# Mutating an antibody Fv against an antibiotic biosynthesis monooxygenase

Target, an Actinomycetota antibiotic biosynthesis monooxygenase (possibly one domain of it): MSGRIMFATMKTQPGKRAALVEAFAQMFESAAGEDGTLAYVLVEADDDPDTLYMWEHYTDQAAMDTHMASDALAALHGALGEYLADGGAVTGTIVRSI

Starting Fv: VH: EVQLVQSGAEVKKPGASVKVSCKASGYEYDNLGLYWVRQAPGQGLEWIGEIYDSFLYRNFNEKFKSRATLTVDTSTSTAYLELSSLRSEDTAVYYCARSTLTSYWGQGTLVTVSS VL: DIQMTQSPSSLSASVGDRVTITCKASQNINGLLAWFQQKPGKAPKGLIRSADILMSGVPSRFSGSGSGTDFTLTISSLQPEDFATYYCQQFNLYPYTFGQGTKVEIK

In silico complex, binder last:
């Protein structure tokens, strides 16, 4: 019922957080046109100037797969080496929301 | 400072599979993705695919998608390319490289496919 | 697929020469281009990323420029160790294609 959730943590190279936020701009334009992408949220960590979080909500696995195959994501991944140092993602399903 | 060390040369028959390893050492940035690239004798470079295992992501050149498998063993810092249903035209040197960087390449693994 | 076309396919030059190699993409790649050097029997070595950013440890005689579809690698004063094959690669769209290579030979 509730779709697919992804939480990601991105650790940037020192001083590169703002630049990575700007690099996401094209990806956000693309994601806004994805009918199955219900939320796409980029978050700056309060206490770590080199950390971003991502929260993503898709209607189902097929919608997530569509996002993962997008041209905008390809371009973002091609540029990540300039900004990213570490990170990872986990997935889940919503069990309760308001 | 970062080194990518690949497994040794392989000789295979058509129809077989090969699994090439790429071990990272001196890793400054953990869990970043890797590219796989090949070069047939006397020819240019061809991108096979990439893996960002910690972000649960893989993508392939469509040419290889049905035959290629990319995996990572994080406990040993080793990535693997497995290529199945080998043909003579798969004879090439196979390289791993940092997918977000271009300055760190493995030494290459020669895979020879002959009958 | 984005086609990457390098020019020239080969060139002969002398130590001290200025060398220019071009790479043309079949469509805009938003500056997501890298240059590599490869010597016989060796892995490629990265030179330039993002069209114009020199990679760590690469001599300052190497520079990159360009935007849109047209990109250039320049070696301002060729050295003996620069005789090699050079490749461009785009990172804008899957698959991340390479140019066919430019061989730089001693005259």

The site combines a helical stretch of the target, Met68 to Glu82, with loop residue Leu84 and strand residues around Ala8 and from Ala85 to Thr91. HC and LC mark the antibody's heavy and light chains, each numbered sequentially; residues without a chain label belong to the target. All structures and effects come from computation, not experiment. Each step modifies the best design so far and is compared with it.

## Step 1

What does HC Phe55Tyr/HC Thr100Pro/LC Tyr96Phe do?

Result: It is predicted to be strongly deleterious, and no reliable complex emerges. HC Phe55 had packed against Ala8, Met10, Leu84, Gly87 and Gly88, LC Tyr96 had hydrogen-bonded to the Ala74 and Gly78 backbone, and HC Thr100 had grazed Gly81. Adding a hydroxyl in a nonpolar patch, removing a bonded one or stiffening CDR-H3 could each be responsible.

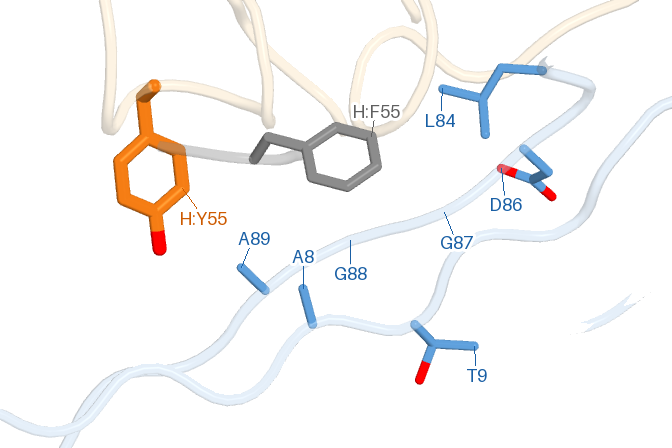
HC Phe55Tyr overlaid on the earlier pose near Ala8, Leu84 and Gly87, with the old side chain gray, the new orange and target residues blue. In every panel, a dashed line is a polar contact in that particular model; the text counts only contacts that most of the models share.

## Step 2

How does HC Ser54Ala/LC Leu32Ile fare?

Result: Computed binding goes down. In CDR-H2, alanine keeps the backbone hydrogen bond with Ala89 but lacks the hydroxyl that reached the Gly87 backbone. In CDR-L1, isoleucine still meets Ala75 but loses Ala79. Either loss may matter.

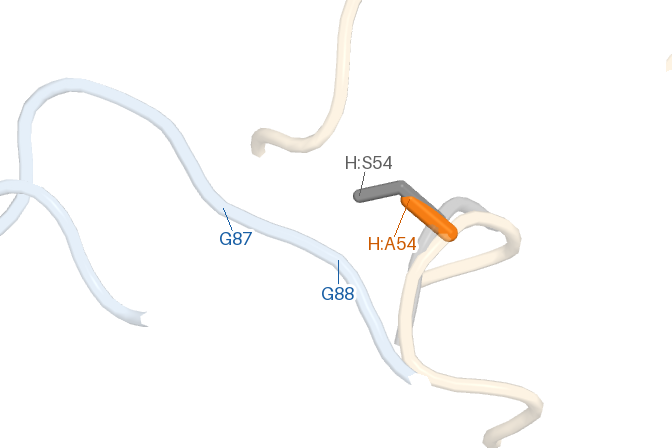
HC Ser54Ala beside Gly87 and Gly88.

## Step 3

What follows from HC Tyr29Ile/LC Tyr94Val?

Result: The variant is predicted to bind more weakly. HC position 29 in CDR-H1 gives up its packing on Ala85. LC Val94 in CDR-L3 still touches Ala74 but cannot make tyrosine's hydrogen bond to His77, and LC Leu32 leaves Ala75. The shorter side chains probably lack the reach of the rings.

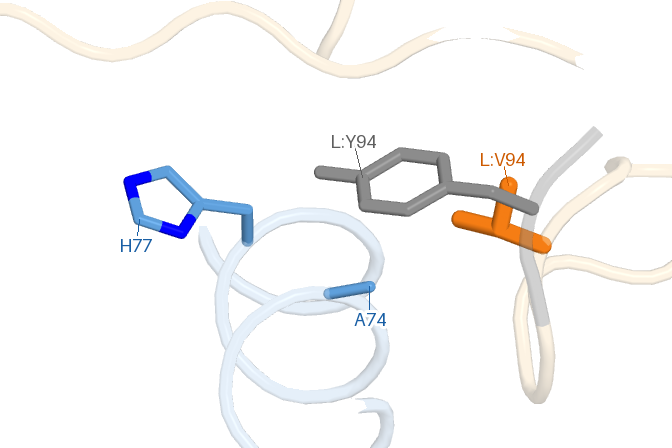
LC Tyr94Val with Ala74 and His77.

## Step 4

How does HC Ser54Leu/HC Tyr57Phe/LC Tyr94Ser compare?

Result: It is far inferior by the score, with no dependable pose to inspect. HC Tyr57 had rested on Met68 and His77, packing that phenylalanine could in principle keep. Likelier causes are the removal of the groups that bonded HC Ser54 to Gly87 and LC Tyr94 to His77.

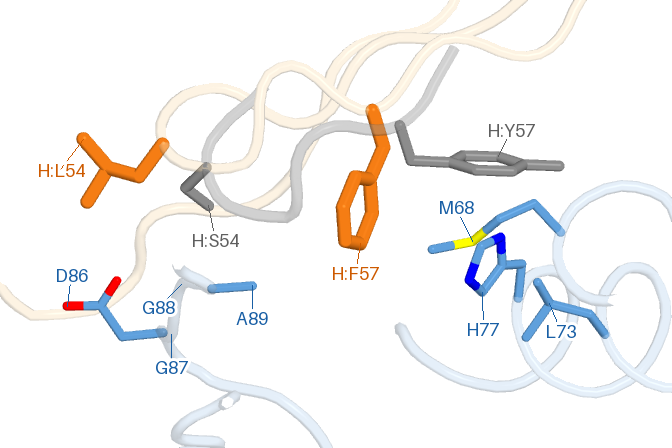
HC Tyr57Phe and Ser54Leu overlaid on the earlier pose near Met68, His77 and Gly87.

## Step 5

What is the effect of LC Asn92Ala/Leu93Ser?

Result: The pair is predicted to be beneficial and is carried forward. In CDR-L3, LC Leu93 had packed against Asp71, whereas serine hydrogen-bonds to it, plausibly a better match for a carboxylate. LC position 92 only brushes Asp71, Ala74 and Ala75, before and after. Packing also appears between HC Asn31 and Asp86, and between LC Tyr96 and Ala74.

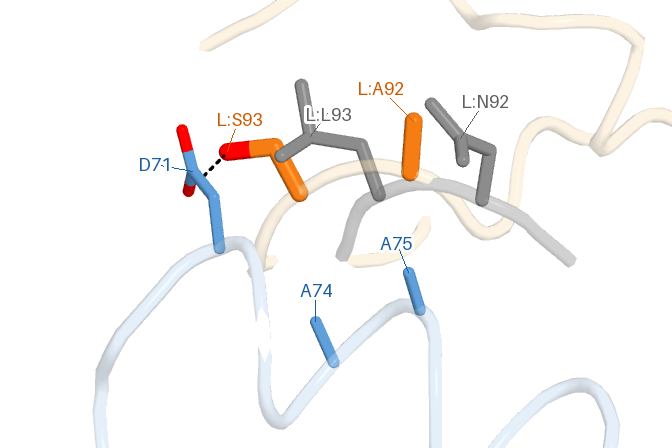
LC Asn92Ala/Leu93Ser facing Asp71, Ala74 and Ala75.

## Step 6

What happens with HC Tyr52Phe/Tyr57Phe?

Result: Computed binding falls. HC position 52 trades its packing on His77 and its hydrogen bond to that residue's backbone for contact with Leu80, which HC Thr100 also reaches. HC Phe57 keeps Met68 and His77. The new packing may not repay the lost bond in this setting.

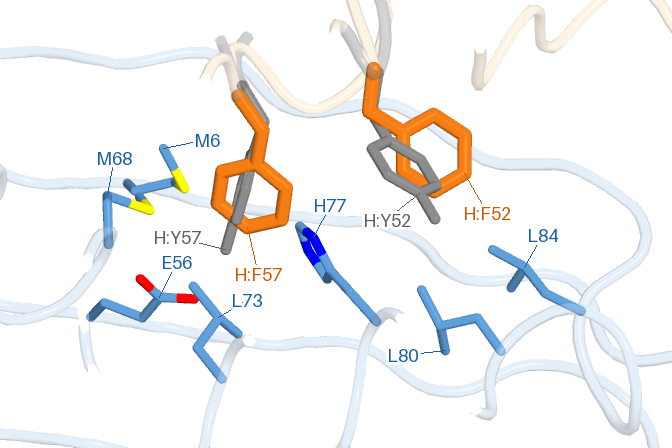
HC Tyr52Phe/Tyr57Phe around Met68, His77 and Leu80.

## Step 7

How does HC Leu32Met/LC Leu32Ile/LC Tyr94Ser perform?

Result: It is predicted to bind much more weakly, and the pose shifts. LC Ser94 loses the His77 bond and Ala69 packing, barely reaching Ala74. HC Met32 meets Ala85 where leucine had skimmed Leu84, and LC Ile32 moves from Ala75 to Ala79. The LC Ser93 bond to Asp71 also disappears. Removing the tyrosine may have loosened an anchor on the helix.

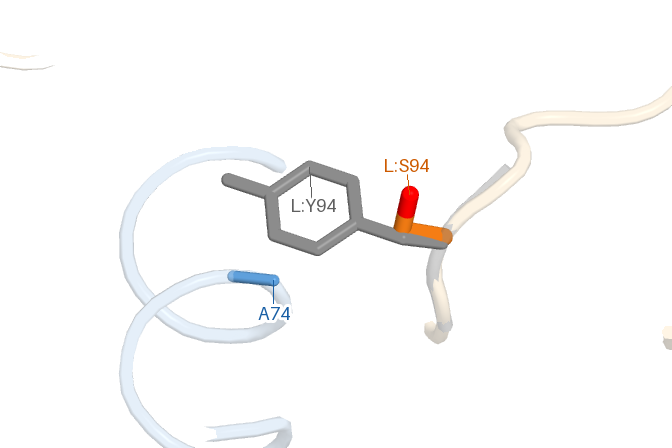
LC Tyr94Ser near Ala74, with the old binder overlaid on the new pose.

## Step 8

What does HC Glu50Asn/Phe55Leu change?

Result: Computed binding drops sharply. HC Glu50 had hydrogen-bonded to His77, while the shorter, uncharged asparagine makes no lasting contact. HC Leu55 keeps Gly87 and Gly88 but loses Ala8, Met10 and Leu84, suggesting that it cannot fill the space the ring occupied. Both CDR-H2 mutations may contribute.

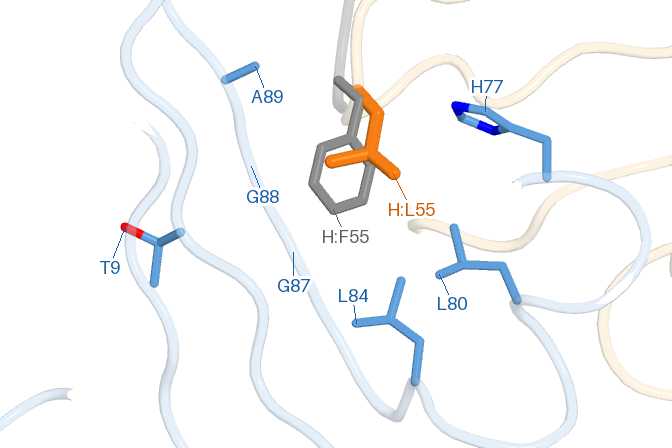
HC Phe55Leu near Leu84, Gly87 and Gly88.

## Step 9

And HC Phe55Leu/LC Tyr96Phe?

Result: This pair is predicted to be strongly deleterious. Leucine again retains only the glycine contacts. LC Phe96 packs on Ala74 but has no hydroxyl to bond with its backbone. HC Tyr52 and LC Tyr94 also lose their bonds to His77, and new bonds from HC Tyr57 and HC Asn59 to the Met68 backbone apparently fail to compensate.

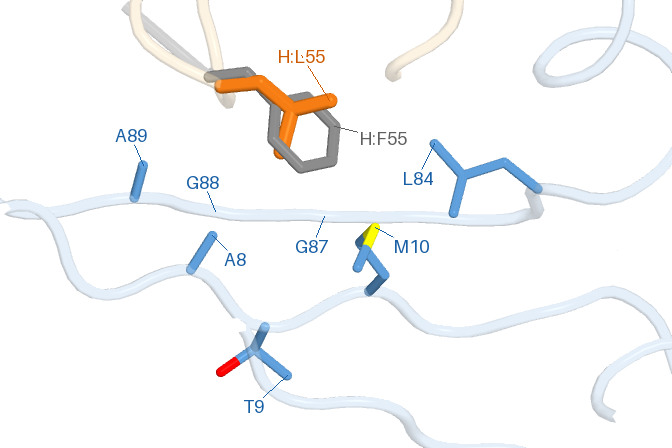
HC Phe55Leu with Ala8, Met10, Leu84 and Gly87.

## Step 10

What comes of HC Ser54Ile/HC Leu101Phe/LC Tyr94Leu?

Result: The variant is far inferior by the score, and its placement is uncertain. The nonpolar replacements at HC 54 and LC 94 cannot make the side-chain bonds to Gly87 and His77. In CDR-H3, a ring might also crowd Gly81 and Glu82, where HC Leu101 had packed. These causes cannot be separated.

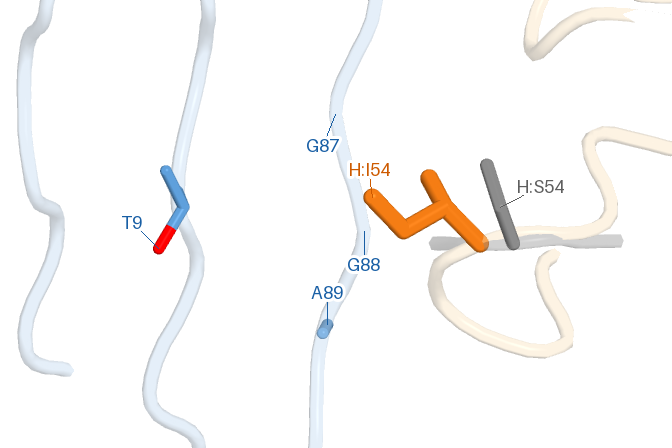
HC Ser54Ile overlaid on the earlier pose beside Gly87, Gly88 and Ala89.

## Step 11

How does HC Tyr57Phe/HC Ser99Ile/LC Leu32Phe fare?

Result: It is predicted to bind more tightly and becomes the best design so far. HC Phe57 adds Leu73 to its Met68 and His77 contacts, and LC Phe32 reaches Gln26 as well as Ala75. HC Ile99 just touches Gly81, where serine had no steady partner. Framework residue LC Arg49 gains a bond to the Gly78 backbone.

Broader aromatic packing may outweigh the contacts lost at Asp86, Met6 and Gly81. However, HC Tyr57Phe also appeared in steps 4 and 6, so it does not ensure a gain.

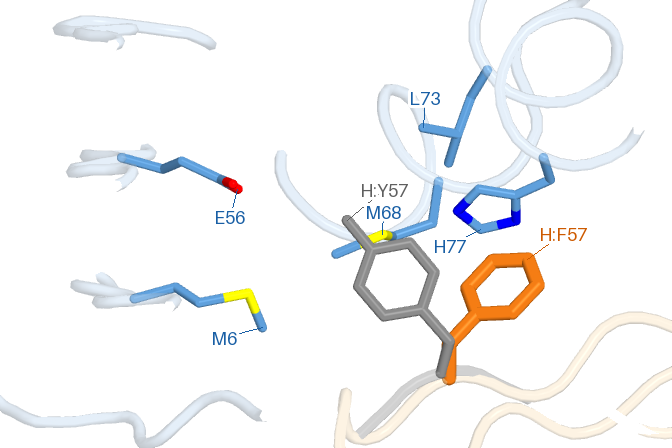
HC Tyr57Phe among Met68, Leu73 and His77.

## Step 12

What does HC Tyr52Val/LC Ala92Ser/LC Ser93Leu do?

Result: Computed binding goes down steeply, and no trustworthy pose is found. Valine removes the ring that lay against His77, while leucine removes the hydroxyl that bonded to Asp71. LC position 92 had been peripheral. Since LC Leu93 was compatible with the starting pose, the lost ring is a plausible suspect.

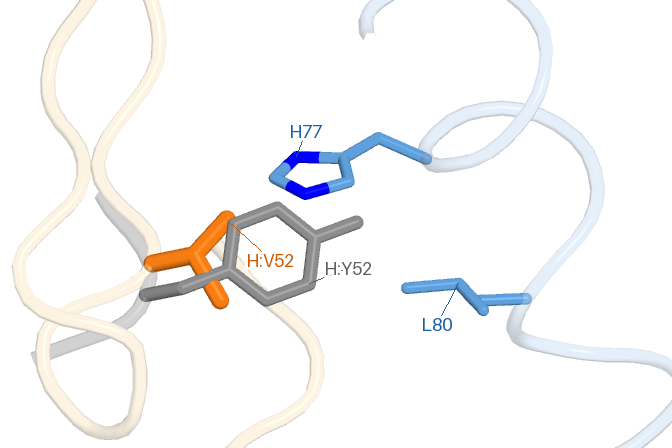
HC Tyr52Val near His77 and Leu80.

## Step 13

What is the outcome of LC Tyr94Ser/Tyr96Trp?

Result: The variant is predicted to bind far more weakly. Serine gives up Ala74 and His77 and merely grazes Asp71. Tryptophan packs on Ala74 but loses the backbone bonds to Ala74 and Gly78. The antibody shifts, taking HC Phe55 off Ala8 and HC Tyr29 off Gln13 and Ala85, which suggests that these CDR-L3 tyrosines help position both chains.

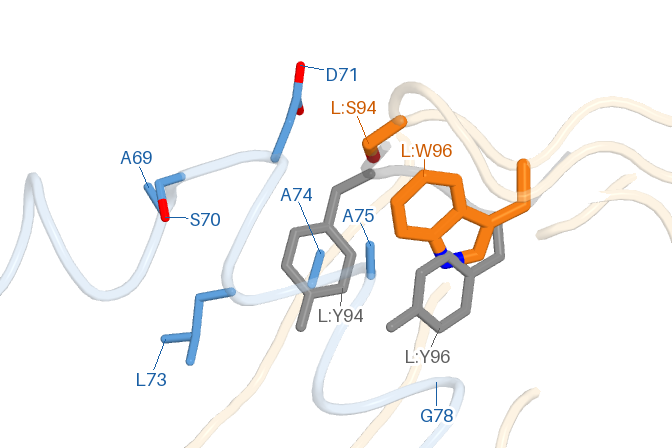
LC Tyr94Ser/Tyr96Trp along Asp71, Ala74 and Gly78.

## Step 14

How does HC Asp30Thr/Tyr52Phe/Asn59Met compare?

Result: It is superior by the score and is kept. HC Asp30 had a backbone bond with Ala85 but sat against the like-charged Asp86. Threonine makes no steady contact, so it may help by relieving repulsion. HC Met59 packs on Ala69, where asparagine had only skimmed Met68. HC Asn31 regains its packing on Asp86, and HC Leu56 on Met6.

HC Phe52 exchanges His77 for Leu80, just as in step 6. The different outcome may therefore come from the accompanying mutations or the changed background.

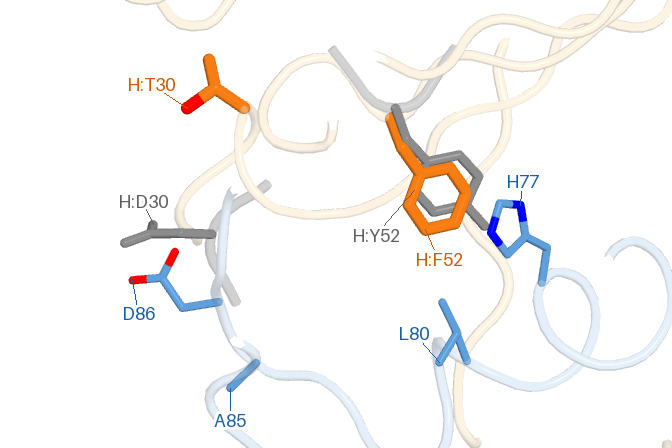
HC Tyr52Phe and Asp30Thr near His77, Leu80, Ala85 and Asp86.

## Step 15

What follows from HC Thr100Ser/LC Tyr96Phe?

Result: The pair is predicted to be strongly deleterious. Serine barely reaches Gly81, on which threonine had packed. LC Phe96 stays on Ala74 but loses the bonds to the Ala74 and Gly78 backbone, and LC Phe91 loses its backbone bond with Ala75. The missing tyrosine hydroxyl is a likely cause, consistent with steps 1, 9 and 13.

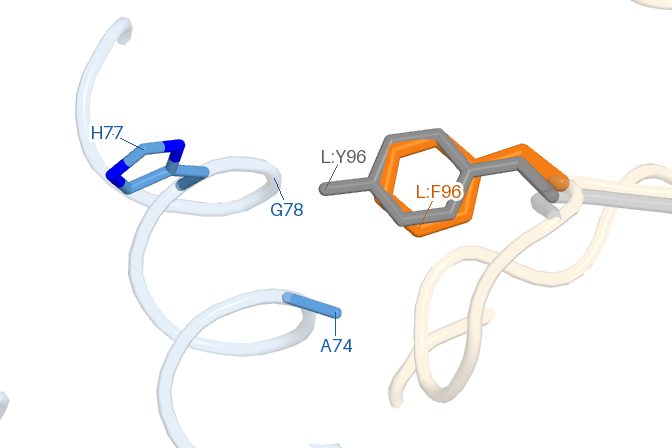
LC Tyr96Phe with Ala74, His77 and Gly78.

## Step 16

What happens with HC Ser54Gln/LC Tyr94Arg?

Result: Computed binding falls greatly. Yet glutamine preserves the bonds to Gly87 and Ala89, and arginine keeps Ala74 and His77 while adding a bond to the Met68 backbone. Elsewhere, LC Tyr96 loses its Gly78 bond. The contacts do not readily explain so large a drop, though long, flexible side chains may be costly to hold in place.

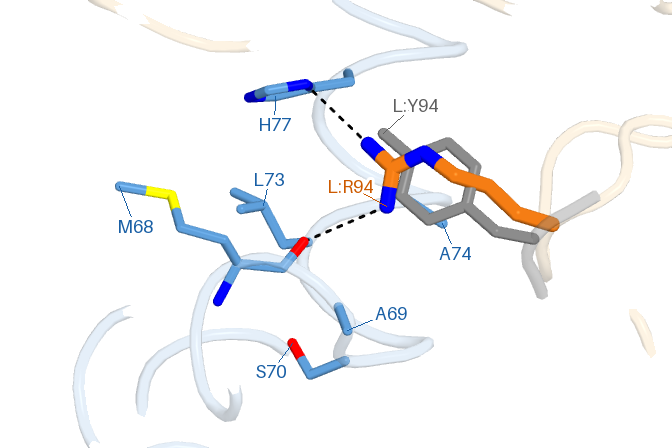
LC Tyr94Arg near Met68, Ala74 and His77.

## The final design and what the target favors

The best design overall comes from step 14 and includes the mutations of steps 5 and 11. It is far superior to the start by the score, with a confidently predicted interface.

Final Fv: VH: EVQLVQSGAEVKKPGASVKVSCKASGYEYTNLGLYWVRQAPGQGLEWIGEIFDSFLFRMFNEKFKSRATLTVDTSTSTAYLELSSLRSEDTAVYYCARITLTSYWGQGTLVTVSS VL: DIQMTQSPSSLSASVGDRVTITCKASQNINGFLAWFQQKPGKAPKGLIRSADILMSGVPSRFSGSGSGTDFTLTISSLQPEDFATYYCQQFASYPYTFGQGTKVEIK

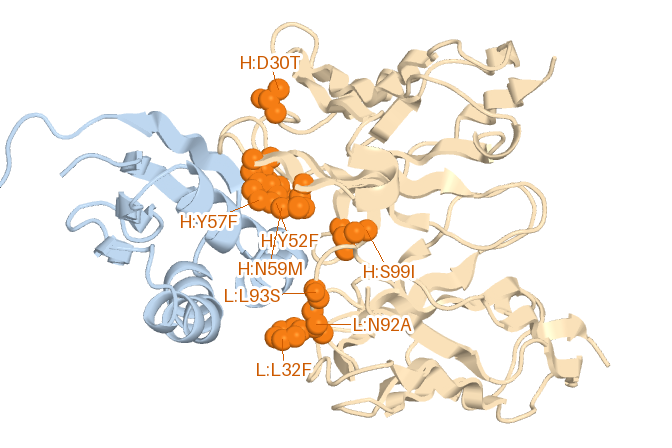
The whole final complex, with the target pale blue, the binder pale orange and side chains that differ from the start as orange spheres.

On the strand side, the predictions favor phenylalanine at HC 55, filling the patch around Ala8, Met10 and Leu84, and a small serine at HC 54, bonding to the Gly87 backbone. Along the helix, they favor tyrosines at LC 94 and LC 96, whose hydroxyls reach His77 and the Ala74 and Gly78 backbone. Every variant altering any of these positions scored much or plainly lower, although none was changed alone.

Around this core, the preferred design places phenylalanines at HC 52, HC 57 and LC 32 and methionine at HC 59, all in packing roles. Polar target residues meet complementary partners: Asp71 with LC Ser93, His77 with HC Glu50, Glu82 with LC Arg49, and Asp86 with HC Asn31.

The predictions argue against shrinking the central aromatic side chains, removing the CDR-L3 tyrosine hydroxyls, enlarging HC Ser54 and, more tentatively, placing an acid beside Asp86.